The target was a DUF3168 domain-containing protein from Chloroflexota.

Target sequence: MTIWERIYNALAPLGLPMAAGAMIVDSESERPDTYLVYFLVSSPPVQHADDNETLRSYLVQVSVYSRNGLKNLPDIAGAMKTAGFTQGARRELPYNPETRHYGLAMDFNYLEEE

Starting nanobody sequence: QVQLQESGGGLVQPGGSLRLSCAASGFTFPPFNMYWVRQAPEKGLEWVSTIGYNGVNTYYKDSVKGRFTVSRDNAKNTLYLQMNSLKPEDAAQYYCARDNKYDERVTLKEYRGQGTQVTVSS

A model of the two together, with the target as the first chain:
């Protein structure tokens, strides 16, 4: 299972529209009122733990964009934690007046044996 | 290959109802969230509704809330849109669409069917 599949499967229960990298639309009316964007930030190797041959760390960012503000969002962090991700930093993104979305970026880590 | 086929459109009077269907094939349907979008003449595509892979979480554009209901039957690989209290502004070509799991292009645009026409006239 790829890291991309793990991220998708973790977020899919929320039922929100989502895209890897960016949600590209032809017109702004096509852009959903609330949606997710995710991408892999880095995947450095990690020092071997005992009998494990290879460990890999994944740093993933999940961003939520919402025209309805950031207070009543589905539990994105909970969905990622249930799938084995560890929550990292989070930060508000600048409001986009062209799309009228507020944004929140959340970092997650996943450690995997290869 | 992903294939989606919409049906159930037609001519209806204002205040009437239609039920759209979207038959899915060429992929494993249950793990994907699904969408309805629409396009009126000389306008861009407009997002209408989203439904989660298990049918529990649904989301609607404000202008259709309370009138439209999205649902799915994962045993039949079929997505539905029940449209009640139809208004002239709902007239459009309606498309169903699937998520794209990989970082490529426009997710809603890339995996959609041919559409079905909804016409609302008095």
């Amino acid at each position: 299972m790829t890291i991309w599949e793990r991220i998708y499967n973790a977020l899919a229960p929320l039922g929100l529209p989502m895209a890897a990298g960016a949600m590209i639309v032809d017109s702004e009316s096509e852009r959903p009122d609330t949606y997710l964007v995710y991408f892999l930030v880095s995947s450095p190797p990690v020092q071997h733990a005992d009998d494990n041959e290879t460990l890999r760390s994944y740093l993933v960012q999940v961003s939520v964009y919402s025209r309805n503000g950031l207070k009543n969002l589905p539990d994105i962090a909970g969905a990622m934690k249930t799938a084995g991700f560890t929550q990292g930093a989070r930060r508000e993104l600048p409001y986009n007046p062209e799309t009228r979305h507020y944004g929140l970026a959340m970092d997650f880590n996943y450690l995997e044996e290869e | 290959q992903v294939q989606l086929q919409e049906s159930g459109g037609g001519l209806v009077q204002p205040g009437g109802s239609l039920r759209l269907s979207c038959a899915a094939s060429g992929f494993t349907f249950p793990p994907f969230n699904m969408y309805w979008v629409r396009q009126a003449p000389e306008k861009g595509l407009e997002w209408v509704s989203t439904i989660g892979y298990n049918g529990v979480n649904t989301y609607y554009k404000d202008s259709v809330k309370g009138r439209f209901t999205v649902s799915r039957d994962n045993a039949k690989n079929t997505l539905y849109l029940q449209m009640n209290s139809l208004k002239p502004e709902d007239a459009a070509q309606y498309y169903c669409a699937r998520d794209n799991k990989y970082d490529e292009r426009v997710t809603l645009k890339e995996y959609r069917g041919q559409g079905t026409q909804v016409t609302v006239s008095s």

All structures and effects on binding described here were computed, not measured.

## Mutant 1: T50F, K101S

Swapping T50F in CDR2 and K101S in CDR3 was predicted to weaken binding, so the starting nanobody remained the working design. Binder T50 had rested against target P17, and K101 against target Y8. The mutant could not be placed reliably, but phenylalanine may have crowded the proline, or serine may have fallen short of the tyrosine.

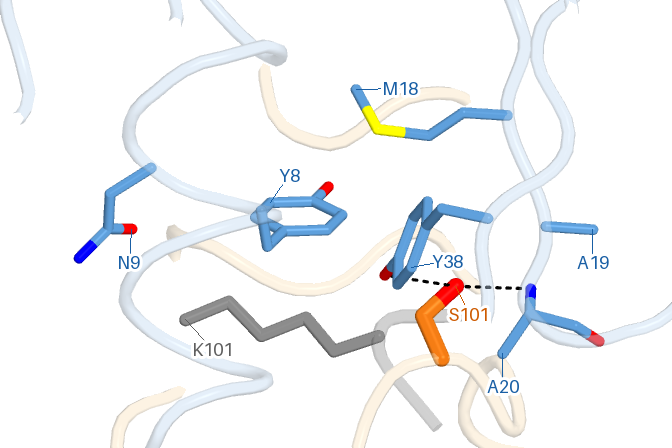
The K101S swap near target Y8 and Y38, with the old side chain in gray, the new one in orange and target residues in blue. Only one of the repeated predictions is pictured each time, with dashes for its possible hydrogen bonds; only those that persist from model to model count as bonds in the text.

## Mutant 2: K101Y, D103V

The CDR3 pair K101Y and D103V weakened predicted binding and was dropped. Binder K101 had lain against target Y8, while D103 only grazed target A20. Disturbing the lysine's closer contact is a plausible cause, though no dependable structure emerged to show it.

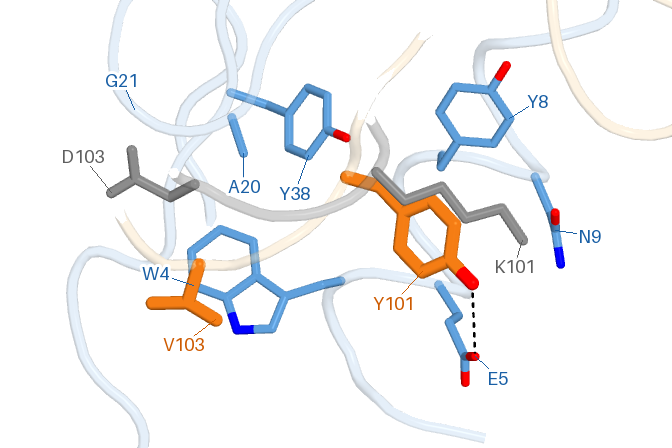
K101Y and D103V with target W4, E5, Y8 and A20.

## Mutant 3: I51S, Y59I, K101S

Combining I51S and Y59I in CDR2 with K101S was also predicted to weaken binding. Binder I51 had only brushed target G15, but Y59 had hydrogen-bonded to the target backbone at L14 and covered G15 and L16. Isoleucine cannot make that side-chain bond, although the modelled complex was uncertain and any of the swaps could have contributed.

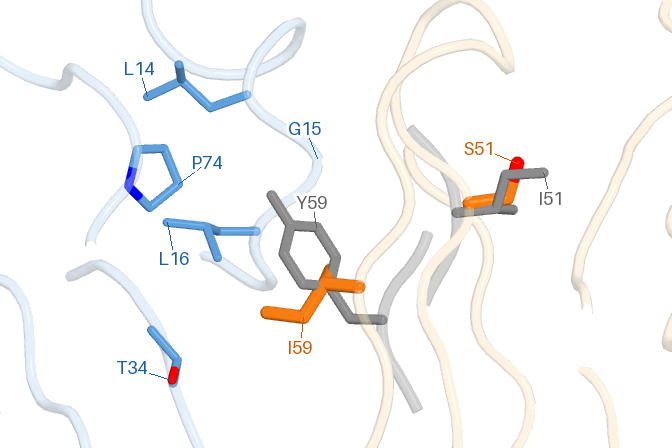
Y59I and I51S beside target L14, G15 and L16.

## Mutant 4: K101F

On its own, K101F lowered the expected binding strength and was not kept. Lysine's flexible hydrocarbon stem had lain against target Y8, and a rigid ring may have fitted that space less well. Where the phenylalanine would sit remained unresolved.

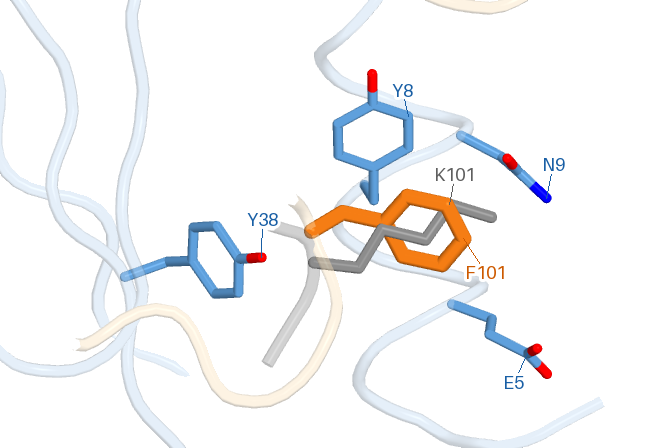
K101F among target E5, Y8, N9 and Y38.

## Mutant 5: I51L, K101W, V106M

Together, I51L, K101W and the CDR3 swap V106M were predicted to weaken binding, leaving the working design unchanged. Binder I51 had made only glancing contact with target G15, as had V106 with target I24, V25 and E30. The new contacts could not be established, but another ring at position 101 may again have sat poorly against target Y8.

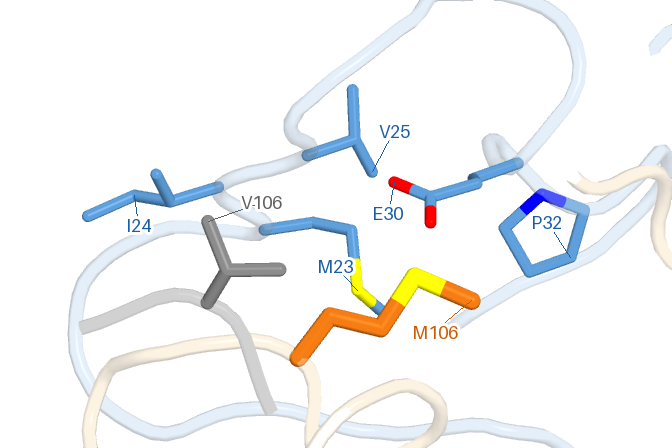
V106M near target I24, V25 and E30.

## Mutant 6: Y53F, D103F

Y53F in CDR2 with D103F in CDR3 was predicted to strengthen binding, and this mutant became the working design. Binder F53 lay against target A12 and P13 as the tyrosine had, and F103 skimmed target A20 as the aspartate had. Elsewhere, binder N33 lost its packing against target G15. A less polar ring may suit the alanine and proline, but the contacts did not explain the gain or assign it to either swap.

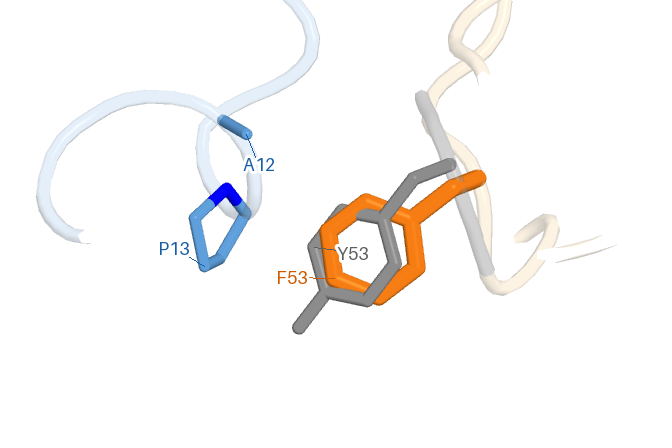
Y53F beside target A12 and P13.

## Mutant 7: Y102P

The CDR3 swap Y102P was predicted to weaken binding sharply. Binder Y102 had leaned on E5 and Y8 of a target helix, and without it no reliable complex was obtained. Proline removes the aromatic ring and restricts the backbone, so it may have cost both packing and loop shape.

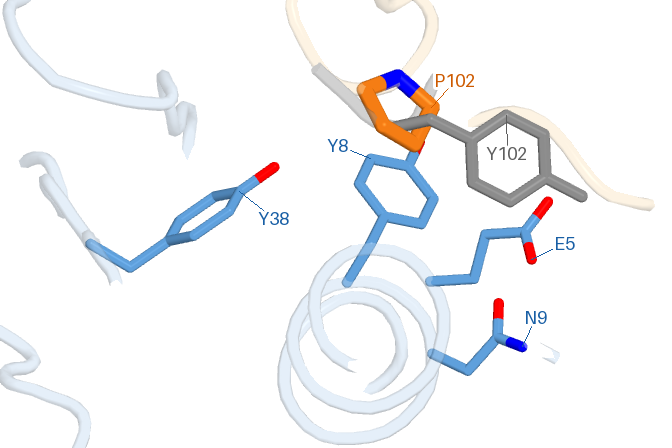
Y102P with target E5, Y8, N9 and Y38.

## Mutant 8: N33T, N100Y

With N33T in CDR1 and N100Y in CDR3, predicted binding fell far below that of the working design. Binder N33 had hydrogen-bonded to the backbone of target A12, whereas N100 had no consistent partner. The mutant's placement was uncertain, but threonine may have been too short for that bond, or tyrosine too bulky for the loop.

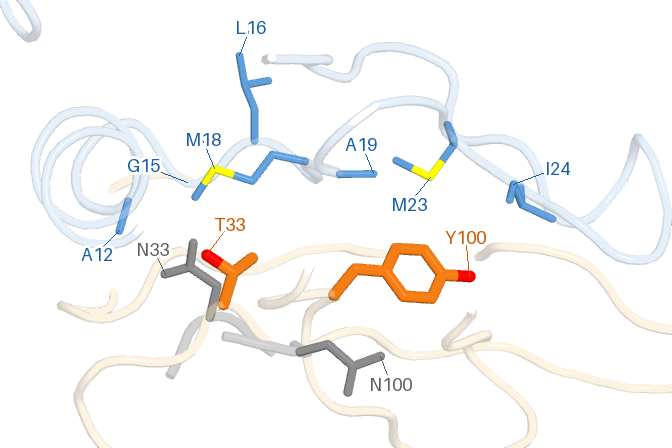
N100Y and N33T near target A12, G15, L16 and M23.

## Mutant 9: Y59I

Taken alone, Y59I was predicted to weaken binding greatly. The binder's tyrosine had hydrogen-bonded to the backbone of target L14 while resting on target G15, L16 and P74. Although the new complex was unresolved, the loss suggests that this target loop favors a broad ring with a polar tip, and isoleucine offers neither.

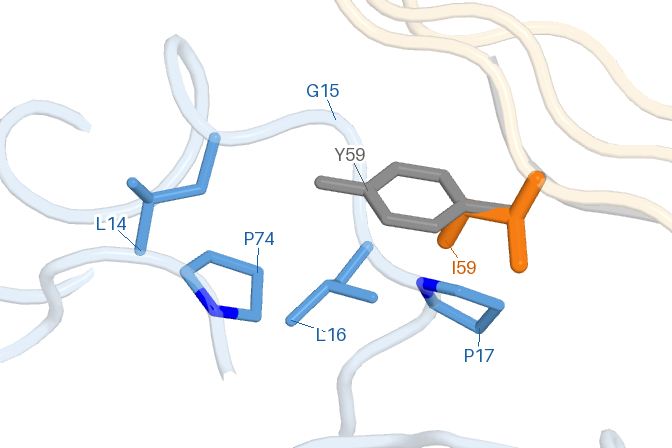
Y59I, laid onto the earlier design's pose, with target L14, G15, L16 and P74.

## Mutant 10: Y102A, F103M

The neighboring swaps Y102A and F103M weakened modelled binding and were set aside. Binder A102 gave up the tyrosine's packing against target E5 and Y8, and its backbone hydrogen-bonded to target Y38. Binder M103 reached target E5, whereas F103 had only grazed A20. These new contacts apparently did not make up for the lost ring at 102.

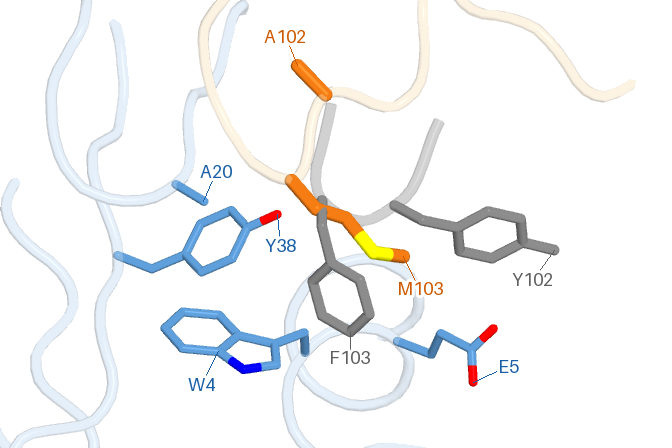
Y102A and F103M near target E5, A20 and Y38, with the old binder laid onto the new pose.

## Mutant 11: F53Y, D99M, L108V

The reversion F53Y, joined by D99M and L108V in CDR3, was predicted to weaken binding severely. Binder F53 had covered target A12 and P13, D99 had hydrogen-bonded to target Y8, and L108 had lightly touched target E30. Methionine is a poor substitute for a carboxylate as a hydrogen-bond acceptor, but with several swaps and no trustworthy structure the cause stayed open.

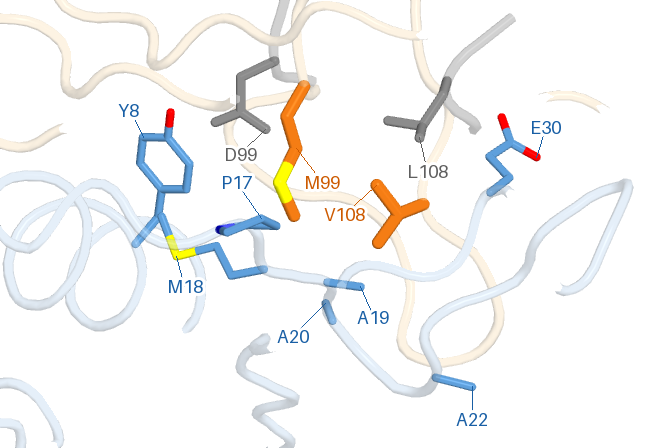
D99M and L108V with target Y8, P17 and E30.

## Mutant 12: P30S

P30S in the binder's CDR1 was predicted to strengthen binding and was carried into the working design. Neither proline nor serine made a lasting contact with the target, so direct interactions did not explain the result. Releasing proline's backbone constraint may have let the loop settle more favorably.

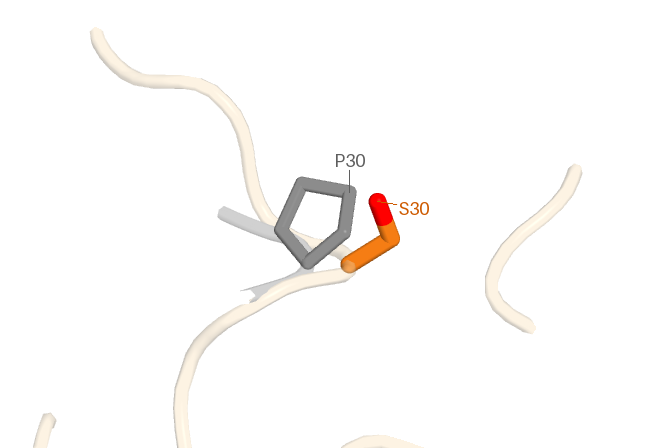
The binder's P30S swap, with no target residue close enough to be drawn.

## Mutant 13: F53Y, K109S

Pairing F53Y with K109S in CDR3 reduced predicted binding, and the working design stood. Binder Y53 still covered target A12 and P13. At position 109, lysine's salt bridge to target D26 gave way to hydrogen bonds from serine's backbone and side chain to target E30.

Among other shifts, binder L108 gained a backbone hydrogen bond with target I24, while binder Y59 lost contact with target P74 and binder D62 lost its backbone bond to target D33. Neither swap could be singled out.

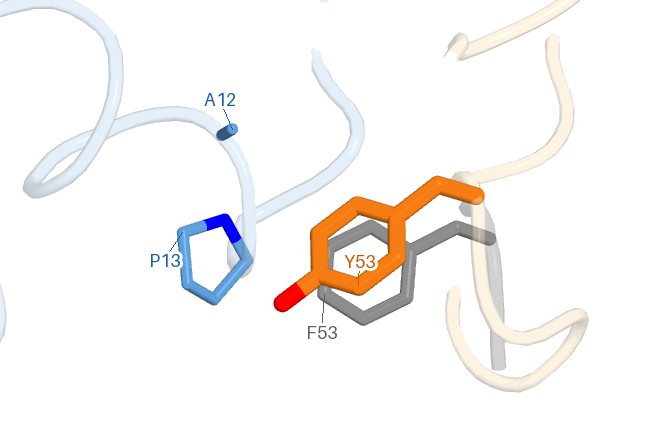
F53Y next to target A12 and P13.

## Mutant 14: P31D, F103D, K109S

P31D in CDR1, together with F103D and K109S, was predicted to strengthen binding, and all three entered the working design. Binder position 31 had no stable target contact before or after, and restoring D103 removed a backbone hydrogen bond that F103 had by then formed with target A20. Binder S109 again traded the salt bridge to target D26 for hydrogen bonds to target E30, whose carboxylate suits a hydroxyl donor.

Binder Y102 also gained packing on target W4, E104 met target A20, and the L45 backbone bonded to target S27. Binder V106 lost contact with target M23, and binder K61 no longer sat near the like charge of target R67. Because K109S appeared in both this mutant and the previous one, F53Y may have caused the earlier loss, though no mutant isolated it.

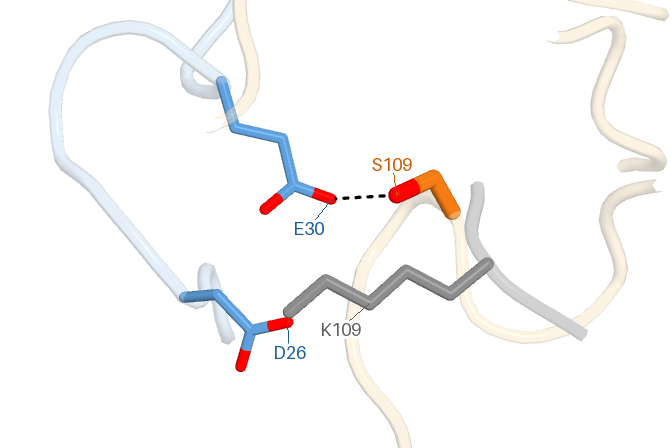
K109S with target D26 and E30.

## Mutant 15: R105S, V106T, S109E

The CDR3 swaps R105S, V106T and S109E were predicted to weaken binding by a wide margin. Binder R105 and V106 had only brushed target I24, while S109 had hydrogen-bonded to target E30. No clear binding arrangement emerged, but a glutamate near target D26 and E30 would plausibly be repelled.

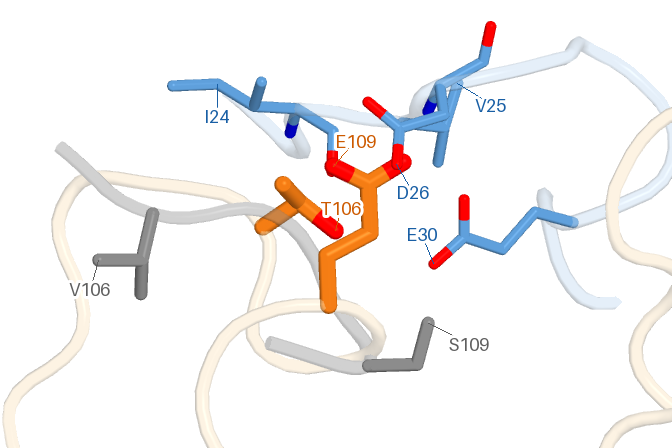
V106T and S109E, laid onto the earlier design's pose, near target I24, D26 and E30.

## Mutant 16: K101F

Repeated on the updated working design, K101F caused a large drop in predicted binding. Binder K101 had still been resting on target Y8, and the phenylalanine mutant again could not be positioned with confidence. The same direction in two backgrounds suggested that the site favors lysine's flexibility or charge.

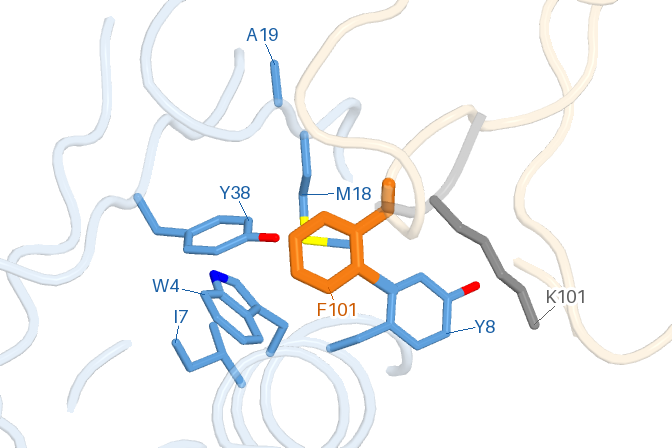
K101F among target W4, I7, Y8 and Y38.

## Mutant 17: N33H, Y35L, Y102L

N33H and Y35L in CDR1, combined with Y102L, were predicted to weaken binding drastically and were discarded. Binder N33 had bonded to the backbone of target A12, Y35 had lain against target P17, and Y102 had spanned target W4, E5 and Y8. Leucine lacks tyrosine's flat face and histidine changes hydrogen-bond geometry, so each swap could have hurt, but the model was too uncertain to separate them.

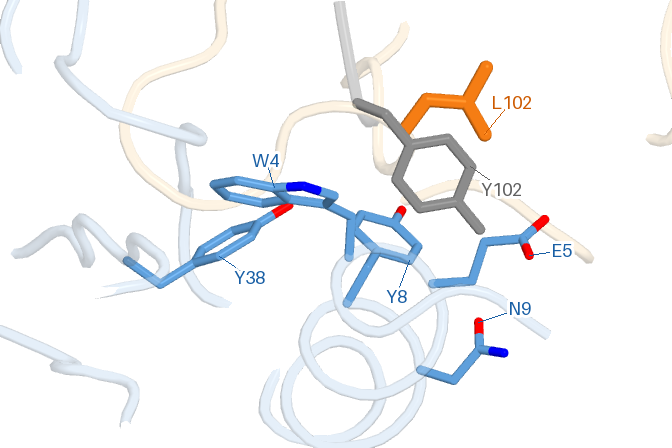
Y102L, laid onto the earlier design's pose, with target W4, E5 and Y8.

## The final design and what the target favors

The best design was mutant 14, which was predicted to bind far more strongly than the start and had a confidently modelled interface. It carried P30S, P31D, Y53F and K109S, with position 103 back at its original aspartate.

Final nanobody sequence: QVQLQESGGGLVQPGGSLRLSCAASGFTFSDFNMYWVRQAPEKGLEWVSTIGFNGVNTYYKDSVKGRFTVSRDNAKNTLYLQMNSLKPEDAAQYYCARDNKYDERVTLSEYRGQGTQVTVSS

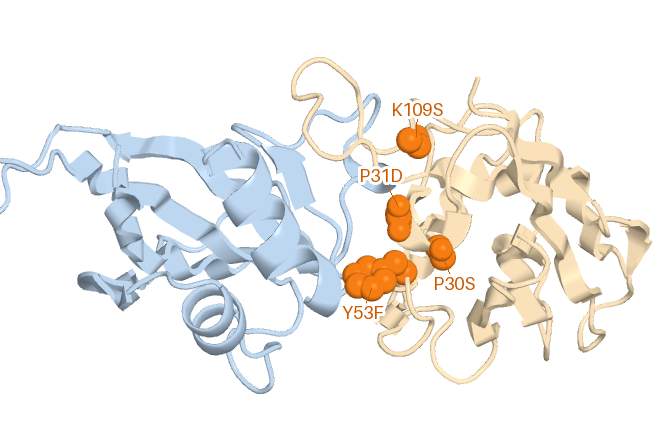
The whole final complex, with the target in pale blue, the binder in pale orange and side chains that differ from the start as orange spheres.

The predictions favor a binder that surrounds target Y8 with a hydrogen-bond acceptor at D99, a long flexible side chain at K101 and an aromatic ring at Y102. Along target A12 to P17, they favor rings at binder Y35, F53 and Y59, a small residue at T50, and hydrogen bonds to the target backbone from N33, N57 and Y59. Single swaps supported Y59, K101 and Y102 most directly, while the rest were inferred from contacts or combined swaps.

Near the acidic target residues D26 and E30, the favored design placed a small hydrogen-bond donor at binder S109, with T107 and L108 packing along target M23 to V25. Framework residues L45, E46 and W47 held the target stretch from S27 to D33, partly through backbone bonds, but were never varied. Away from the contacts, serine was preferred to proline at binder position 30.

The predictions argue against aromatic residues or serine at binder position 101, against losing the tyrosine at 59 or 102, and, more tentatively, against replacing N33 or D99 or putting a negative charge at 109.